The target is the C-terminal domain of the RNA polymerase alpha chain from Bacteroidota: MKTEESNSPFGKLGNPARRALANAGITSLLELSKLTEKEFLHFHGVGKSSVPIVKEKMKEKGLGFRE

The starting binder was an antibody Fv: VH: EVQLVESGGGLVKPGGSLRLSCAASGFTFSNYRMHWVRQTPEKRLEWVATIINDLPLTYFPDSVKGRFTISRDNAKNSLYLQMNSLRAEDTAVYYCARLFAQITQGNIRYIDVWGQGTTVTVSS VL: DIVMTQTPLSLSVTPGQPASISCKSSQRLVDEDGTSYLNWYLQKPGQSPQLLIYYVSNRASGVPDRFSGSGSGTDFTLKISRVEAEDVGVYYCMQDVDLLYTFGGGTKVEIK

Folding the sequences together gives this model.
């Protein structure tokens, strides 16, 4: 049986990326989906490795970055 | 103590411009999403602008989009609202507001601190 | 935009009696995890708005337990079990389900 991930909607992000989202006030995948991928990458503390993590979680919920 | 103090309100003719300022103190300003919310003479509350962190990520309702610009100077702990092409319906008390959010112990967000407001009157 | 409709527009309440305020949204206020983003604010005379209830039913710090929120989907209610003089003011519901926020029209509560 696999261990469940954190209850975070964003998956297993590192602490700098988690802090960036909290500082931005983004607490749900629905709200994250209002940003483009480029906008997400501009947050201090969000690196390229964060993108596939949140994309996978958004896809599971029928969401994606704004075009 | 967390404080937000708005300034720059006044009387302006339709079609005119005005720049509002909000001075923040008592918290790390650069870590917070900030908003402008206005209250009309009829006491309706209307969200007017959002700026996320220190990026130029900004959001506006259709009623002010293209006329209002929001900006911040994190070094001066200051938030600004530039209002252009003002109309009578923009007459209101304008509040600076801070969004509290966390994602480490539950996903919580809400506006927790409001300033005292600055009055804008748009009249012929 | 999500339209928030509050009723009644005003209430005149005998001290110690209950009050109830309705807020209806034009769309559901839920996110991907079922969280409903309906908040309540009180603006007392001469003051800025202050948070009472977040996420339908959670009281903000320092808010007395005579205030309670309930509802789901598009229909929400704020109740005051026993209205006191300090409860006078204008009550607003507000949705912040995404980056586009809207408020109800307000309900003025007075003591008669």
């Amino acid at each position: 049986m696999k261990t469940e991930e954190s209850n975070s909607p964003f998956g297993k992000l590192g602490n700098p990326a988690r802090r960036a989202l909290a500082n931005a006030g983004i607490t749900s995948l629905l709200e994250l989906s209002k940003l483009t991928e480029k906008e997400f990458l501009h947050f201090h503390g969000v690196g390229k490795s964060s993108v596939p993590i949140v994309k996978e979680k958004m896809k599971e919920k029928g969401l994606g970055f704004r075009e | 103590e967390v404080q937000l103090v708005e300034s720059g309100g006044g009387l302006v003719k339709p079609g005119g411009s005005l720049r509002l300022s909000c001075a923040a103190s008592g918290f790390t300003f650069s870590n917070y999403r900030m908003h402008w919310v206005r209250q009309t003479p009829e006491k309706r509350l209307e969200w007017v602008a959002t700026i996320i962190n220190d990026l130029p990520l900004t959001y506006f309702p259709d009623s002010v989009k293209g006329r209002f610009t929001i900006s911040r100077d994190n070094a001066k702990n200051s938030l600004y609202l530039q209002m252009n092409s003002l109309r009578a319906e923009d007459t209101a008390v304008y509040y600076c507001a801070r969004l509290f959010a966390q994602i480490t112990q539950g996903n919580i967000r809400y506006i927790d601190v409001w300033g005292q407001g600055t009055t804008v009157t748009v009249s012929s | 935009d999500i339209v928030m409709t509050q009723t009644p527009l005003s209430l005149s309440v005998t001290p110690g009696q209950p009050a109830s305020i309705s807020c209806k949204s034009s769309q559901r206020l839920v996110d991907e995890d079922g969280t409903s983003y309906l908040n309540w604010y009180l603006q007392k005379p001469g003051q800025s708005p202050q948070l009472l209830i977040y996420y339908v039913s959670n009281r903000a710090s320092g808010v007395p337990d005579r205030f309670s929120g309930s509802g789901s989907g598009t229909d929400f209610t704020l109740k005051i079990s026993r209205v006191e003089a300090e409860d006078v003011g204008v009550y607003y519901c507000m949705q912040d389900v995404d980056l586009l926020y809207t408020f109800g029209g307000g309900t003025k509560v007075e003591i008669k």

Binder residues carry H: for the heavy chain or L: for the light chain, target residues have no prefix, and numbering is sequential along each chain. The site centred on the target loop from Gly25 to Ser28 and its flanking helices. CDR-H1 and CDR-H3 met this loop and Glu31, H:Ile52, H:Leu55 and H:Leu57 gathered around Phe43, and the light chain reached Leu29, Leu30, Lys34 and Lys61. All structures and outcomes here were computed, with each variant judged at its predicted interface, and none was measured.

In the first trial, with H:Ala101 to Phe, predicted binding weakened sharply. This CDR-H3 alanine had rested against Gly25, whereas the variant could not be placed on the target with any confidence. A glycine lets a partner come very close to the backbone, so there was probably no room for a ring. The starting design remained the running best.

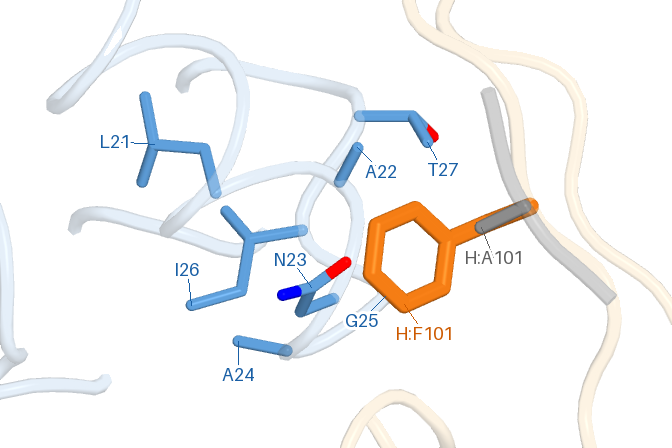
H:Ala101 to Phe near Ala24, Gly25 and Ile26, laid onto the earlier design's pose, with the old side chain gray, the new one orange and target residues blue. The close-ups each come from a single predicted structure, whose polar contacts are dashed; the description keeps to bonds found in a majority of the models.

Relative to the running best, H:Gln105 to Pro made the modelled interaction stronger. Neither residue kept a steady contact with the target. Nearby, H:Ile103 gained packing against Ala22, although H:Asn107 lost its hydrogen bond to the Thr27 backbone and L:Asp98 its salt bridge to Lys34. Proline restricts the backbone and may have favored a useful shape of CDR-H3. The substitution was carried forward.

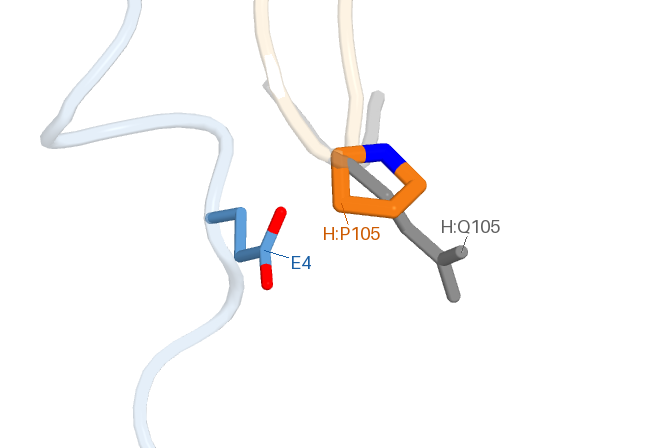
H:Gln105 to Pro, shown with Glu4 of the target.

At the same position, H:Pro105 to Thr was predicted to be detrimental to binding. Threonine also found no lasting partner. H:Asn107 gained packing on Thr27, but H:Ala101 came away from Gly25, H:Ile103 left Phe10, and H:Asn31 lost its hydrogen bond to Asn23. That both glutamine and threonine trailed proline suggested an effect on loop conformation. Proline stayed.

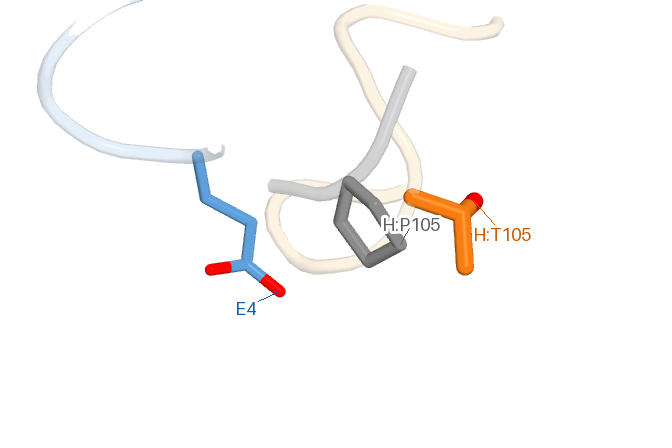
H:Pro105 to Thr, shown with Glu4 of the target.

The binder bearing H:Thr104 to Asp outperformed the running best in the predictions. The CDR-H3 threonine had only grazed Arg18, while aspartate formed a salt bridge with that helix residue. The charge pairing plausibly outweighed the loss of packing between H:Ile52 and Phe43. This variant became the running best.

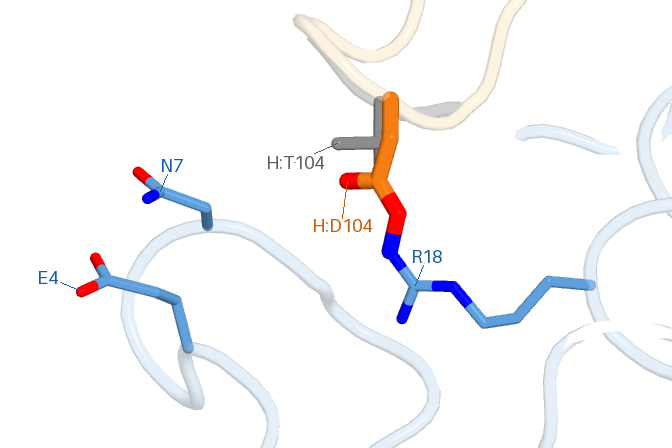
H:Thr104 to Asp, with target residues Glu4, Asn7 and Arg18.

With H:Asn31 to His, computed binding held steady. The CDR-H1 asparagine had both packed against Asn23 and hydrogen-bonded to it, and histidine kept only the packing. The hydrogen bond therefore seemed dispensable, at least when a ring could cover the same surface. Asparagine was retained.

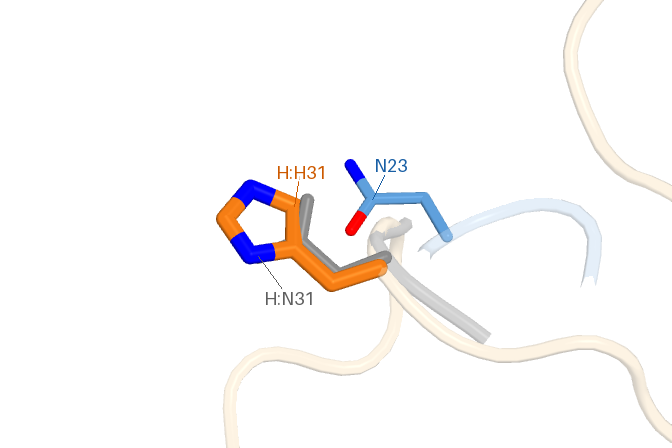
H:Asn31 to His beside Asn23 of the target.

Compared with the running best, L:Glu32 to Asp made the predicted interaction weaker. From CDR-L1, glutamate had hydrogen-bonded to the backbone of Leu29 and Leu30 and lain against Ser28, Leu29 and Lys61. Aspartate touched only Lys61. L:Asp31 also lost its packing on Ser28 and Leu30, and L:Asp33 its salt bridge to Lys61. Backbone amides at the start of a helix suit a carboxylate, and aspartate, a methylene shorter, probably could not reach them. Glutamate stayed.

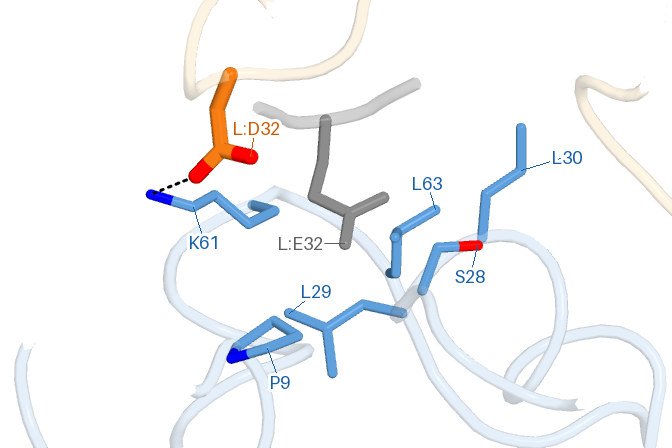
L:Glu32 to Asp, with target residues including Ser28, Leu29, Leu30 and Lys61.

For modelled binding, H:Leu57 to Tyr was severely detrimental. Leucine had nestled against Leu35, Glu39 and Phe43 from CDR-H2. Tyrosine still met Glu39 and Phe43 and added hydrogen bonds to His42 and the Glu39 backbone, but it gave up Leu35. Elsewhere, H:Ile52 regained Phe43, L:Asp31 left Leu30, and L:Asp96 no longer sat near the like charge of Glu31. The contacts alone did not explain so large a drop, though this largely hydrophobic patch may fit a compact aliphatic group better than a long polar ring. Leucine was kept.

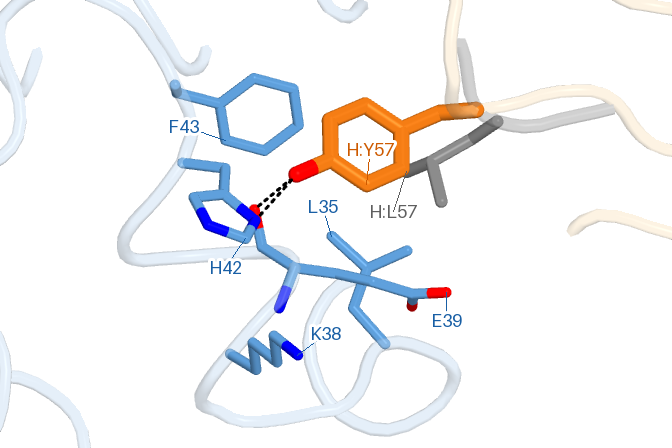
H:Leu57 to Tyr among target residues Leu35, Glu39, His42 and Phe43.

The binder bearing H:Arg109 to Gln was predicted to fall far short of the running best. This CDR-H3 arginine had hydrogen-bonded to Thr27 and lain against Glu31, forming a salt bridge with it. With glutamine, no reliable bound arrangement emerged. A shorter, neutral side chain cannot supply that bridge, which may have helped to position the whole loop. The substitution was dropped.

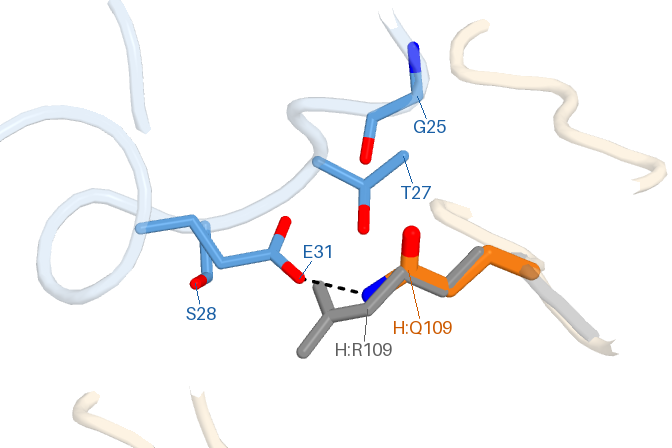
H:Arg109 to Gln, with target residues Gly25, Thr27, Ser28 and Glu31.

With H:Gly106 to Pro, predicted binding improved. Neither residue engaged the target consistently, but further along CDR-H3, H:Asn107 recovered its hydrogen bond to the Thr27 backbone and H:Arg109 gained packing against Thr27. Exchanging the most flexible residue for the most constrained one, next to H:Pro105, probably steadied these neighbours. H:Pro106 joined H:Asp104 and H:Pro105 in the running best.

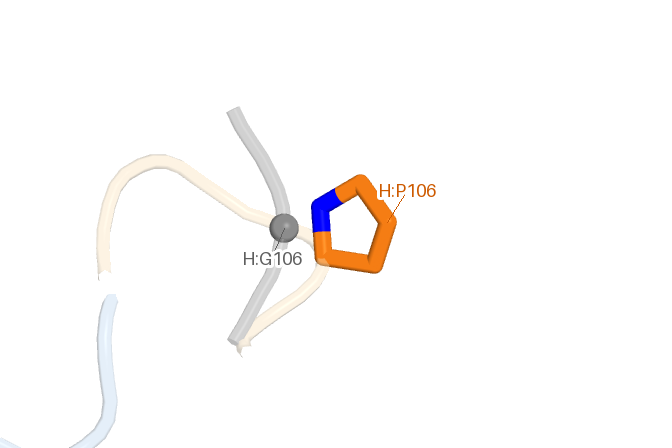
H:Gly106 to Pro, with no target residue near enough to be drawn.

Relative to the running best, H:Arg33 to Lys made the computed interaction much weaker. In CDR-H1, arginine had hydrogen-bonded to the backbone of Ala24 and Gly25, and its own main chain to that of Asn23. Lysine preserved the Gly25 contacts and the salt bridge to Glu31, but merely packed against Ala24 and lost the bond to Asn23. New packing of H:Leu55 on Glu39 did not compensate. Charge alone was apparently insufficient, perhaps because a flat guanidinium can donate hydrogen bonds across a wider span than an amine. Arginine stayed.

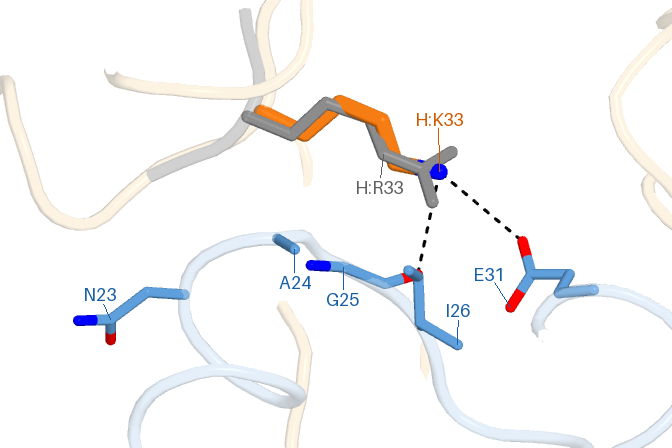
H:Arg33 to Lys, with target residues Asn23, Ala24, Gly25 and Glu31.

For binding to the target, H:Asn107 to Pro was predicted to be neutral. Proline lay against Pro9 and Thr27 as asparagine had, but without the hydrogen bond to the Thr27 backbone, while H:Leu55 picked up contact with Glu39. Added rigidity or packing may have offset the missing bond. The running best was unchanged.

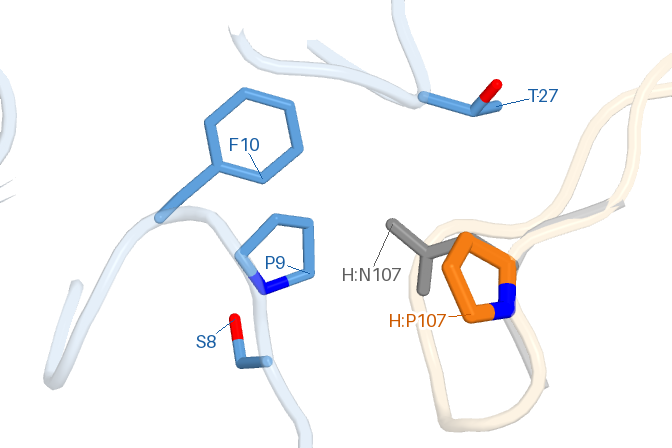
H:Asn107 to Pro, with target residues Ser8, Pro9, Phe10 and Thr27.

The binder bearing L:Ser36 to Thr performed like the running best in the modelling. This CDR-L1 position had no persistent contact with the target before or after, so the extra methyl group presumably had little to help or hinder. Serine was retained.

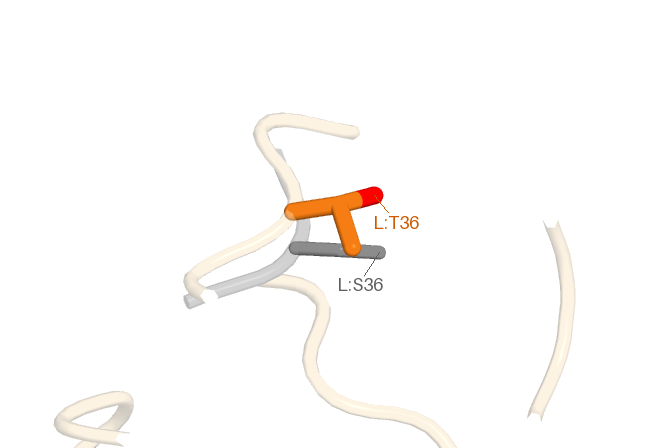
L:Ser36 to Thr, with no target residue close enough to appear.

With H:Asp104 to Thr, which restored the starting residue, predicted binding held steady. The salt bridge to Arg18 gave way to packing against Glu4, and H:Ile103 lost contact with Leu21. Aspartate had beaten threonine before H:Pro106 was present, so its advantage seemed to depend on the surrounding loop, and here the Glu4 contact may have made up the difference. Aspartate stayed in the running best.

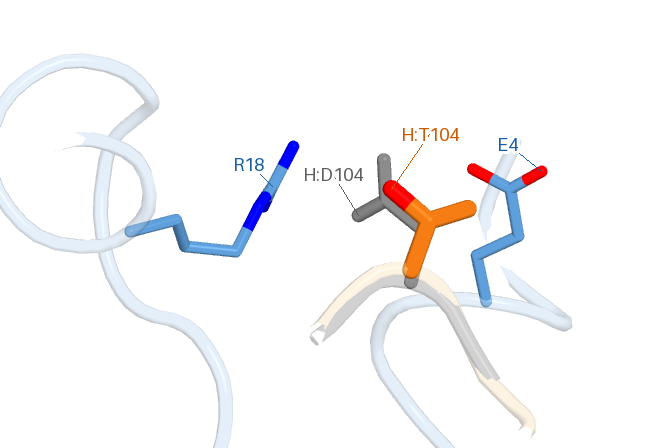
H:Asp104 to Thr, with target residues Glu4 and Arg18.

Tried again on the running best that now carried H:Pro106, L:Glu32 to Asp made the modelled interaction weaker. The hydrogen bonds to the Leu29 and Leu30 backbone disappeared along with the packing on Leu29, leaving only Lys61, and L:Asp33 again lost its salt bridge. The repeat supported the idea that side-chain reach mattered here, and glutamate was kept.

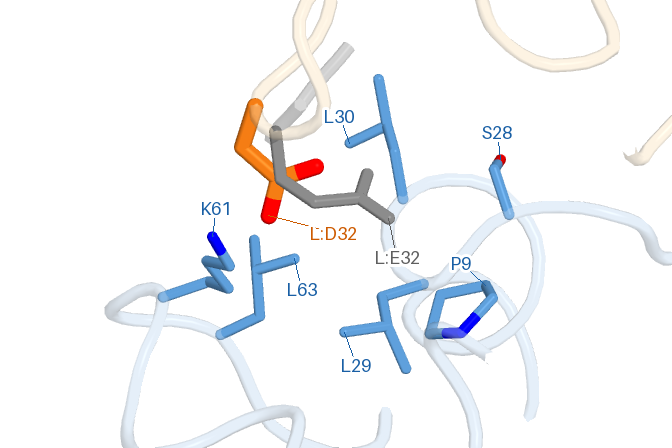
L:Glu32 to Asp, shown with Ser28, Leu29, Leu30 and Lys61 of the target.

For computed binding, H:Asn31 to Gly was strongly detrimental. Asparagine's packing and hydrogen bond with Asn23 dwindled to a glancing touch. Since histidine had been tolerated without that bond, the likelier causes were the lost packing or a more flexible CDR-H1. Asparagine stayed.

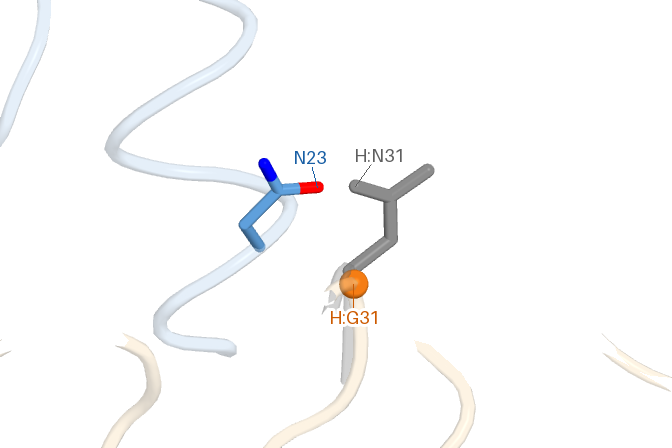
H:Asn31 to Gly beside Asn23 of the target.

The best design overall combined H:Thr104 to Asp, H:Gln105 to Pro and H:Gly106 to Pro. It was predicted to bind far better than the starting design, and its interface was modelled with confidence.

Its sequence was: VH: EVQLVESGGGLVKPGGSLRLSCAASGFTFSNYRMHWVRQTPEKRLEWVATIINDLPLTYFPDSVKGRFTISRDNAKNSLYLQMNSLRAEDTAVYYCARLFAQIDPPNIRYIDVWGQGTTVTVSS VL: DIVMTQTPLSLSVTPGQPASISCKSSQRLVDEDGTSYLNWYLQKPGQSPQLLIYYVSNRASGVPDRFSGSGSGTDFTLKISRVEAEDVGVYYCMQDVDLLYTFGGGTKVEIK

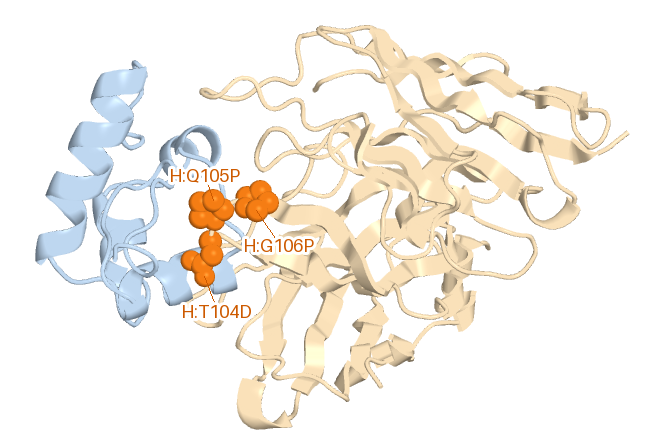
The whole final complex, with the target pale blue, the binder pale orange and the side chains that differ from the start as orange spheres.

Taken together, the predictions favor a binder that fits closely around Gly25 and Thr27 and pairs Glu31 with arginines at H:33 and H:109. They favor a small side chain at H:101, one able to pack against Asn23 at H:31, leucine at H:57 for the Leu35 and Phe43 patch, and glutamate at L:32 to reach the backbone of Leu29 and Leu30. In CDR-H3 they prefer prolines at H:105 and H:106, which probably act by shaping the loop that presents H:Ile103, H:Asn107 and H:Arg109. Aspartate at H:104 suits Arg18, although threonine did about as well once both prolines were present. The changes they argue against are bulk opposite Gly25, tyrosine at H:57, glycine at H:31, loss of the charge at H:109, and the seemingly conservative swaps at H:33 and L:32 that keep a charge but give up hydrogen bonds to the target's backbone.